# Tuning a nanobody against RsbS

The target is the bacterial RsbT antagonist protein RsbS.

Target sequence: MDRIPILRMGEFLLVTIQVDMQDQMALRLQDDLTSKIEKTGAKGVLIDISALEMVDSFIGRMIANISGMSRILDAQTVVVGMQPAVAITLVELGLSLPGVKMALDVERGMNYLRSLYAEDAPDADAEPDDDEPAPGNRGPSTGKGSGHAGSEQW

Starting nanobody, numbered sequentially along the chain: AVQLQASGGGFVQPGGSLRLSCAASGFTEPVFLYGWFRQAPGKEREFVSAILGSSGSTYYADSVKGRFTISRDNSKNTVYLQMNSLRAEDTATYYCAALALDERNSDFFVYWGQGTQVTVSS

Computed backbone of the complex, before any changes:
């Protein structure tokens, strides 16, 4: 049974999700990734799903599980390369990916991860209070009484 | 608070047209994708159309290609669904949805509007 390669890129790990990943390969990936984070002290995991043309609840749950385990180990997860058809399916299925950052590609995902761990923040505009609030900060809502409005769908 | 307000539904005869609107407010981050979904009584929710926030690329379910057109007015944060050549099978509650990031914790979120009813009957 094949293992999905986990590439080390400095302080980060890169995993590419294959088109026809089997359930056992996915479970093994979760174990291998956890071990690699512990051994290397990796600060972030980049999951490239650009090869996925279809997604189901199993793949979505696997990504969420990886993110959860990685965060326990103080590593951030970024998903890159999501095709529009995959995004549409995730919305249609109501799947949620809590704690998962999305970026368009590996380069943008790597830039995000580096920005989280930059040694020095820009001094001139540290912006400790400069959130970009919309009218009312966006947060998960429990107001199901307004029909389908709200953020409980994932 | 993020809100999506869908409107423009109604009663129409086969072959007629309707234009749905979805006004979006309260987003603090760019929206990745806006979409229209529909649900007929006793059926599962199904995809109708989507438009990417950045590129404006459009996507359609096979059942509506050539009849429906999704568009966006960036200045008003409003997404439209022009529905032409309507058929009885298009009768459903139509929902708009937005896929966006939460600026505070970078979570992947789907936001849903309230539905608007479209009824196509002679």
């Amino acid at each position: 049974m094949d293992r999905i390669p986990i590439l080390r890129m400095g302080e980060f790990l890169l995993v590419t999700i294959q088109v026809d990943m089997q359930d056992q390969m996915a479970l093994r990936l979760q174990d291998d990734l956890t071990s690699k984070i512990e051994k290397t002290g990796a600060k972030g995991v980049l999951i490239d799903i650009s090869a996925l043309e279809m997604v189901d609840s199993f793949i979505g749950r696997m990504i969420a599980n990886i993110s959860g385990m990685s965060r326990i180990l103080d590593a951030q997860t970024v998903v890159v390369g999501m095709q529009p058809a995959v995004a549409i399916t995730l919305v249609e299925l109501g799947l949620s990916l809590p704690g998962v950052k999305m970026a368009l590609d590996v380069e943008r995902g790597m830039n995000y991860l580096r920005s989280l761990y930059a040694e020095d923040a820009p001094d001139a505009d540290a912006e400790p209070d400069d959130d970009e609030p919309a009218p009312g900060n966006r947060g998960p809502s429990t107001g199901k009484g307004s029909g389908h409005a709200g953020s409980e769908q994932w | 608070a993020v809100q999506l307000q869908a409107s423009g539904g109604g009663f129409v005869q086969p072959g007629g047209s309707l234009r749905l609107s979805c006004a979006a407010s309260g987003f603090t981050e760019p929206v990745f994708l806006y979409g229209w979904f529909r649900q007929a009584p006793g059926k599962e929710r199904e995809f109708v159309s989507a438009i990417l926030g950045s590129s404006g690329s459009t996507y359609y379910a096979d059942s509506v290609k050539g009849r429906f057109t999704i568009s966006r007015d960036n200045s008003k944060n409003t997404v439209y669904l022009q529905m032409n050549s309507l058929r009885a099978e298009d009768t459903a509650t139509y929902y708009c949805a937005a896929l966006a990031l939460d600026e505070r914790n970078s979570d992947f979120f789907v936001y849903w509007g309230q539905g608007t009813q479209v009824t196509v009957s002679s």

All structures and outcomes here are computed predictions, and real binding may differ.

Variant 1. The binder takes A50I in CDR2 with L99W and F109Q in CDR3, which is predicted to impair binding. In the starting design, A50 rests against target I88, L99 against target V91, and F109 grazes target S151. The variant cannot be placed reliably, so its contacts are unknown. Larger side chains at 50 and 99 may crowd the target helix bearing I88 and V91. The starting design remains the baseline.

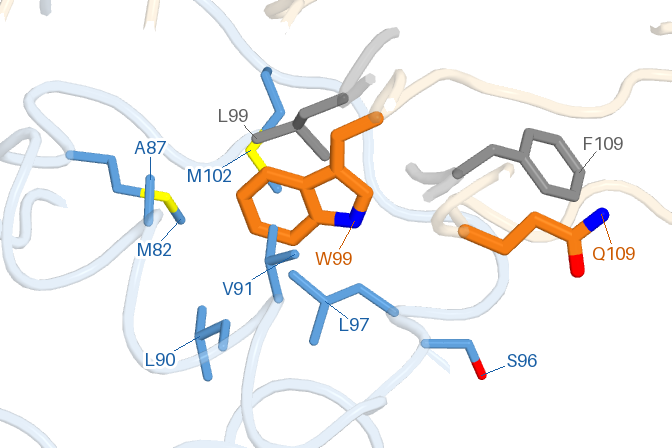
L99W and F109Q near target M82, A87, V91 and M102, with old side chains in gray, new ones in orange and target residues in blue. Each close-up shows one of several predicted models, with close polar atoms joined by dashes; the text goes by what most predictions agree on, which may be fewer bonds.

Variant 2. With Y59F in CDR2 and L99H and V110Y in CDR3, the nanobody comes out behind in the prediction. In the baseline, Y59 covers target P84 and I88, while L99 and V110 both meet target V91. No dependable pose emerges for the variant. A polar histidine and a bulky tyrosine may be poor partners for that small hydrophobic valine, and the mutations are dropped.

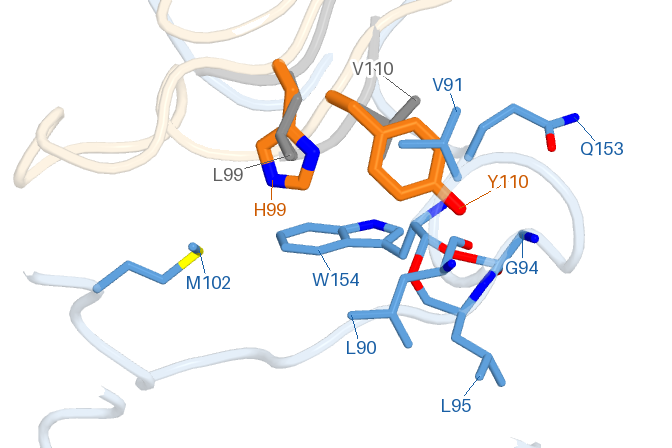
V110Y and L99H, overlaid on the baseline pose, near target L90, V91, M102 and W154.

Variant 3. The CDR3 combination L101K, S106H and V110I is predicted to bind more weakly. Beforehand, L101 just reaches target M102, S106 lies against target K101, and V110 contacts target V91. The new placement is too uncertain to interpret, although a lysine could be unwelcome near the target's nonpolar M102 and positive K101. The baseline stands.

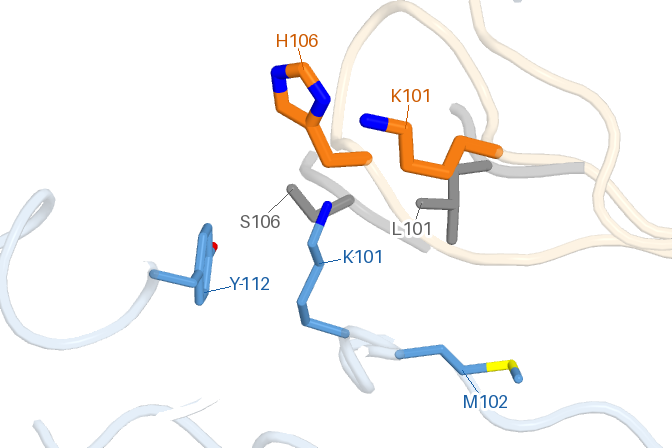
S106H and L101K, superimposed on the baseline pose, with target K101, M102 and Y112.

Variant 4. S106L alone, in CDR3, is predicted to improve binding greatly. Where serine meets only target K101, leucine nestles among target K101, M102, A103 and Y112, and its backbone hydrogen bonds to that of M102 as the pose shifts. The larger hydrophobic side chain probably fills space that serine leaves open, helping the two backbones align. This variant becomes the baseline.

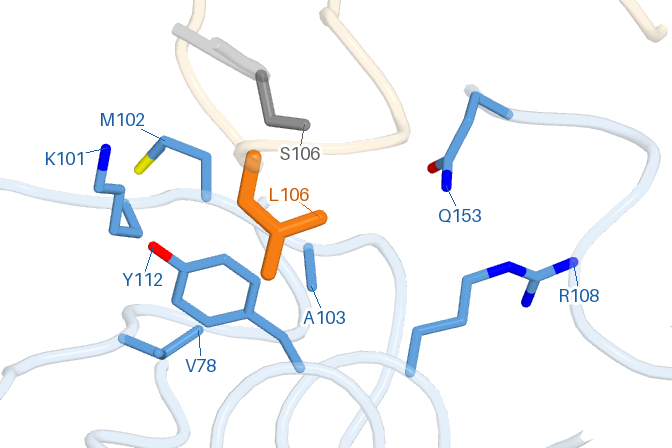
S106L, with the old binder overlaid on the new pose, among target K101, M102, A103 and Y112.

Variant 5. Adding L101Y and D107E in CDR3 puts the design ahead in the prediction. Binder L101 lies against target M102 and W154, whereas tyrosine hydrogen bonds to the M102 backbone and contacts target L104. E107 preserves the salt bridge that D107 makes with target K101. The pose adjusts: binder E103 gains a salt bridge with target R108, and binder F108 trades target L97 for M82. Tyrosine's mix of ring and hydroxyl may suit this loop, but the gain cannot be assigned to either mutation. Both are carried forward.

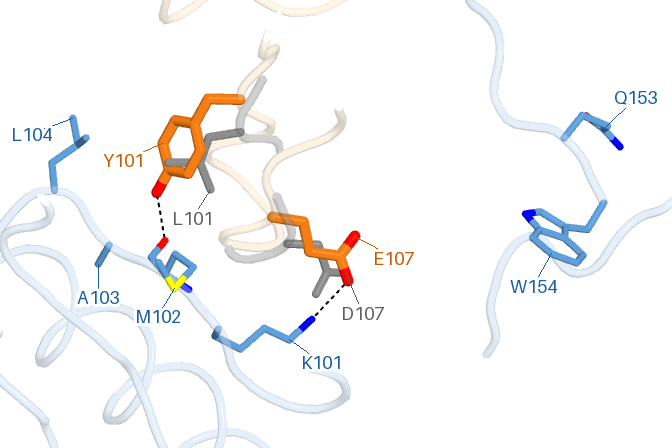
D107E and L101Y beside target K101, M102, L104 and W154.

Variant 6. L99Q and R104A, both in CDR3, are predicted to impair binding. Glutamine still meets target V91, as leucine does, while alanine gives up arginine's faint contact with target Y112. A polar amide against a hydrophobic valine is a plausible cost, though the pairing leaves this unproven. Neither mutation is kept.

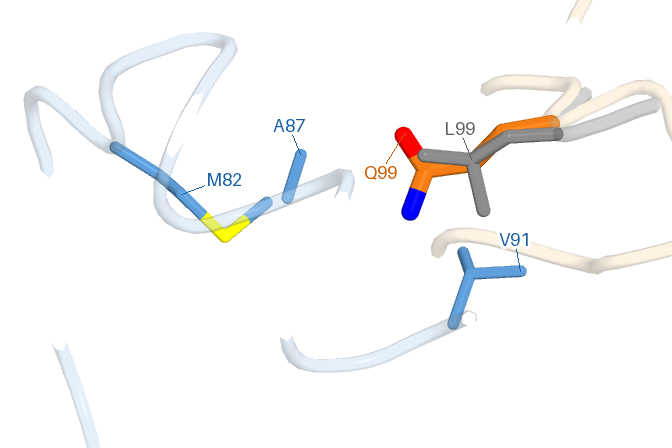
L99Q with target M82, A87 and V91.

Variant 7. The single CDR1 mutation L33R comes out far behind in the prediction. Leucine only brushes target P84, A87 and I88, yet with arginine the complex has no trustworthy pose. Those neighbours are all nonpolar, so a long, charged side chain probably finds neither room nor a partner. Even a lightly engaged position can restrict the chemistry allowed there. The baseline keeps L33.

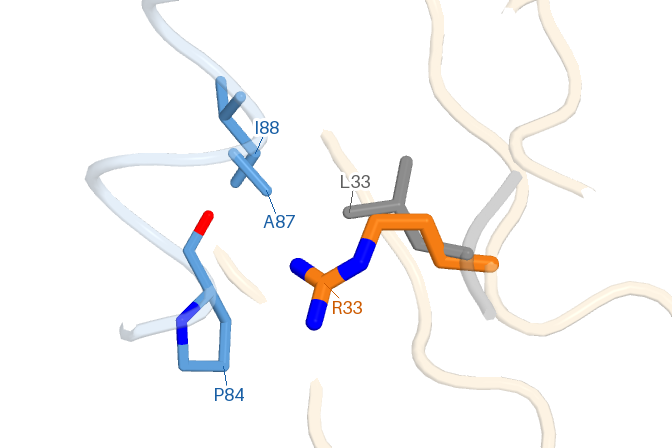
L33R, placed on the baseline pose, near target P84, A87 and I88.

Variant 8. Carrying F32Y in CDR1, L52E in CDR2 and V110L in CDR3, the nanobody is predicted to bind more tightly. F32 skims target P84, A87 and L104, while tyrosine forms a hydrogen bond to the backbone of target M82. Position 52 stays against target P84, and L110 extends valine's contact with target V91 to W154 as well. In the shifted pose, binder L33 settles onto target P84, and framework R45 loses its hydrogen bond to the backbone of target E92. The added hydroxyl and the longer reach at 110 may both contribute. All three mutations enter the baseline.

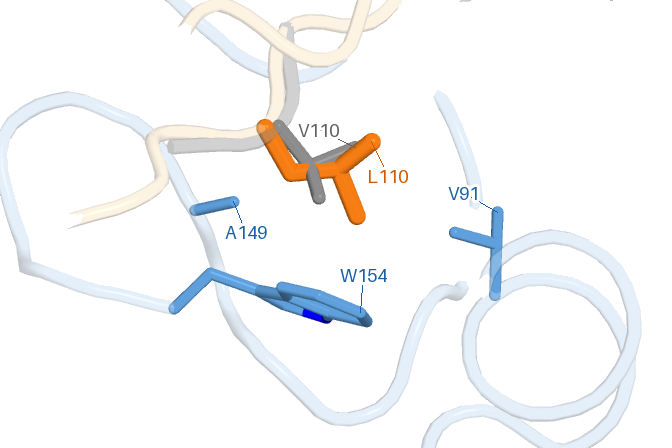
V110L, with the old binder superimposed on the new pose, near target V91, A149 and W154.

Variant 9. Y59F in CDR2 with L106F in CDR3 leaves predicted binding about the same. F59 still covers target P84 and I88, suggesting that the ring matters more than the hydroxyl. F106 retains leucine's contacts with target K101, M102, A103 and Y112, including the backbone hydrogen bond, so this site appears to accept either large hydrophobic residue. The baseline is unchanged.

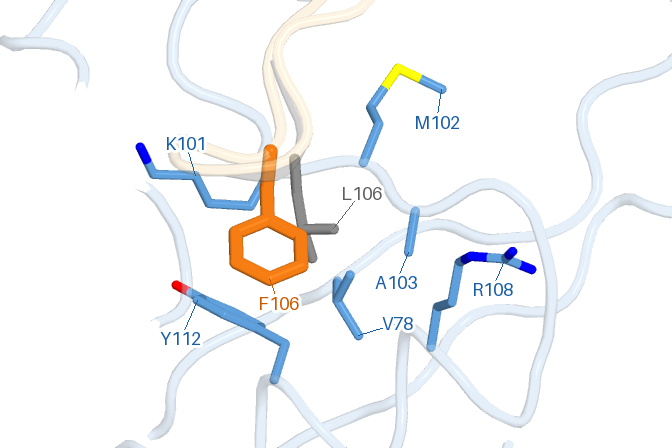
L106F among target V78, K101, M102, A103 and Y112.

Variant 10. Pairing Y32W in CDR1 with L110G in CDR3 is predicted to impair binding severely. Tryptophan spreads over target M82, Q83, P84 and A87 but lacks tyrosine's hydrogen bond to M82. Glycine abandons target V91 and W154, leaving a marginal contact with target E152. The missing bond, the lost hydrophobic packing or a more flexible loop could each be responsible. Both mutations are discarded.

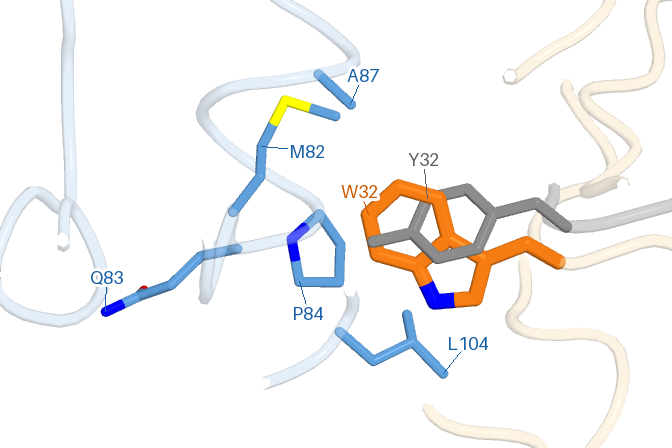
Y32W beside target M82, Q83, P84 and A87.

Variant 11. With L33Y in CDR1, Y59Q in CDR2 and L99D in CDR3, the design is predicted to bind much more weakly. In the baseline, L33 meets target P84, Y59 meets target P84 and I88, and L99 now lies against target W154. The variant's pose is unreliable. Setting an amide and an acid against nonpolar surfaces is probably costly, and tyrosine may be too large for position 33. None is retained.

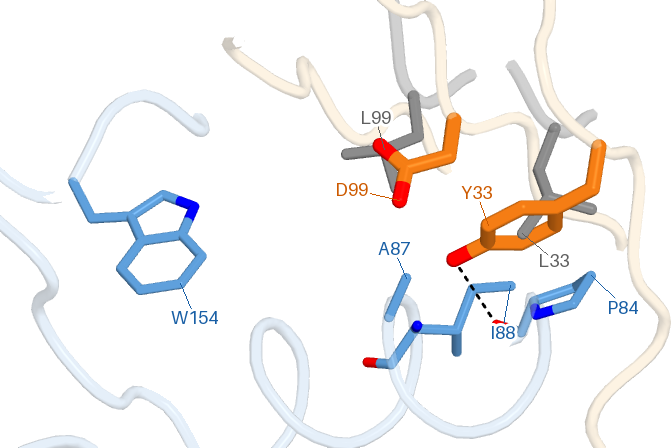
L33Y and L99D with target P84, A87, I88 and W154.

Variant 12. E52L in CDR2, together with N105E and Y111D in CDR3, comes out roughly level in the prediction. Position 52 contacts target P84 either way. E105 keeps asparagine's backbone hydrogen bond to target K101 and adds a salt bridge, while D111 replaces a glancing contact at target G150 with a hydrogen bond to target S151. As the pose moves, binder L33 switches from target P84 to I88 and binder E107 hydrogen bonds to target Q153, but Y32 loses its bond to target M82. Gains and losses may cancel, and the baseline stays.

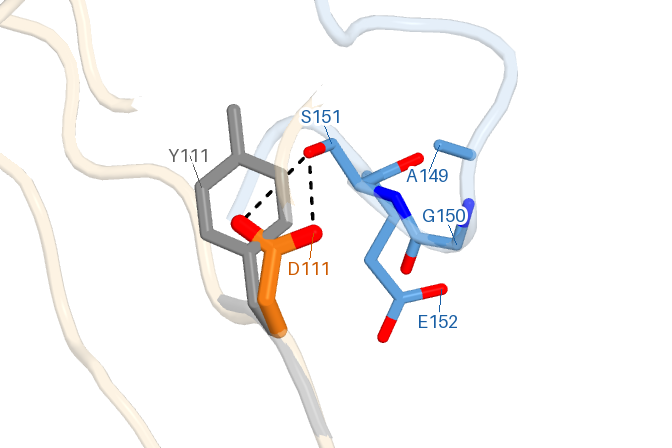
Y111D, with the old binder placed on the new pose, near target G150, S151 and E152.

Variant 13. R104T in CDR3 makes little difference to predicted binding. Both side chains only graze target Y112, although the pose shifts. Arginine seems dispensable here, which points toward L99Q as the likelier cause of the loss in variant 6. R104 remains in the baseline.

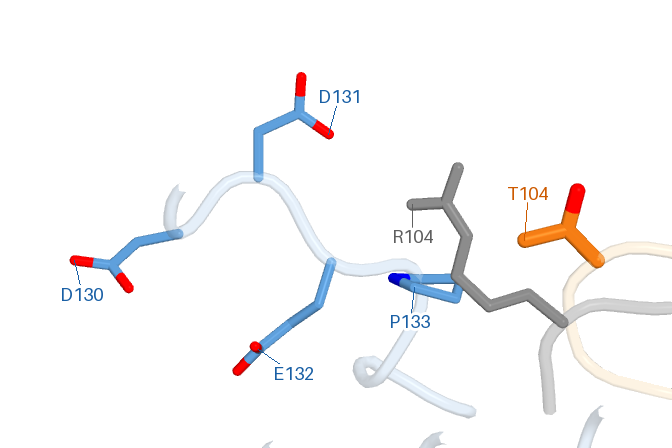
R104T with target D130, D131, E132 and P133.

Variant 14. After E107V and F109R in CDR3, predicted binding is essentially unchanged. Valine keeps glutamate's contact with target Q153 but cannot form its salt bridge with target K101. Arginine sits more loosely than phenylalanine against target E152 and Q153. The contacts do not explain why these losses cost so little, and the mutations are not adopted.

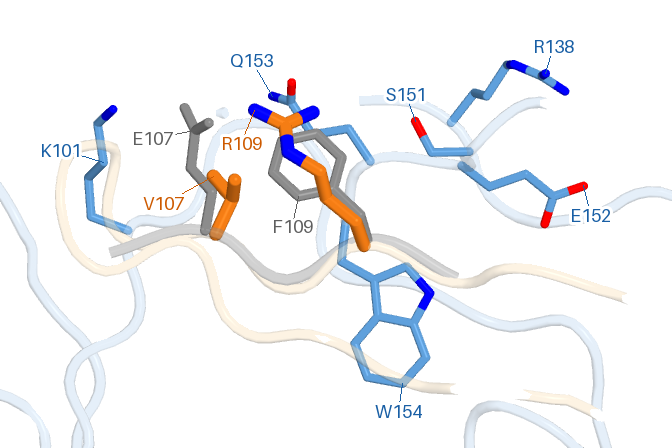
F109R and E107V near target K101, E152, Q153 and W154.

Variant 15. E103D in CDR3 is predicted to bind about as well as the baseline. The shorter acid hardly reaches target R108, and glutamate's salt bridge disappears as the pose shifts. That bridge may be worth little, as is common when water competes for charged groups. E103 is kept.

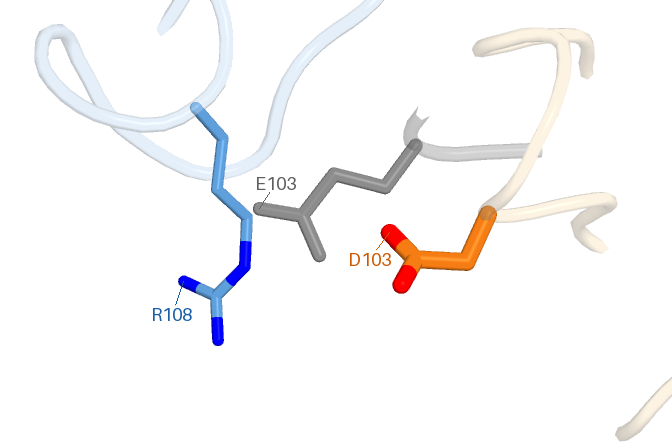
E103D beside target R108.

The best design overall is variant 8, which carries F32Y, L52E, L101Y, S106L, D107E and V110L. It comes out far ahead of the start in the prediction, with a confidently modelled interface.

Final sequence: AVQLQASGGGFVQPGGSLRLSCAASGFTEPVYLYGWFRQAPGKEREFVSAIEGSSGSTYYADSVKGRFTISRDNSKNTVYLQMNSLRAEDTATYYCAALAYDERNLEFFLYWGQGTQVTVSS

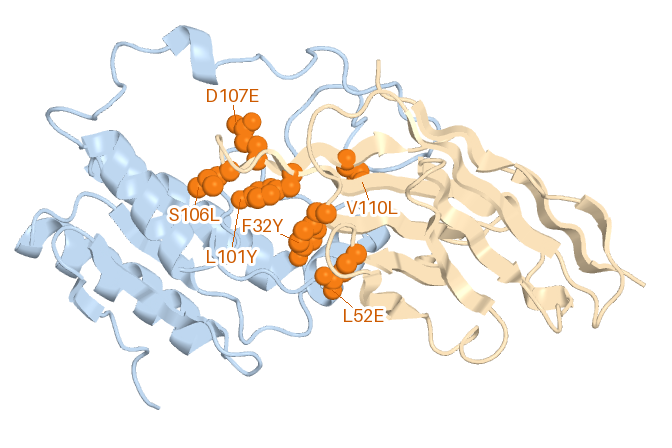
The final complex, with the target in pale blue, the binder in pale orange and side chains that differ from the start as orange spheres.

Against RsbS, the predictions most clearly favor a large hydrophobic residue at binder position 106, either leucine or phenylalanine, lying against target K101, M102, A103 and Y112 and pairing with the M102 backbone. They also favor tyrosines at binder 32 and 101, which hydrogen bond to the target backbone, and leucine at 110 against target V91 and W154, although each arrives alongside other mutations.

The target helix from P84 to E92 is best matched by a mostly nonpolar binder surface: L33, a small A50, an aromatic ring at 59, and framework F37, F47 and W112. Binder L99 and F108 extend that surface to target W154. The predictions disfavor arginine at 33, as well as combinations that put polar, charged or very bulky residues at 99, or glycine or tyrosine at 110. Binder positions 52, 103, 104, 105, 107, 109 and 111 tolerate some change, and adding or removing salt bridges there has little net effect, so predicted affinity appears to rest mainly on hydrophobic fit, supported by hydrogen bonds to the target backbone.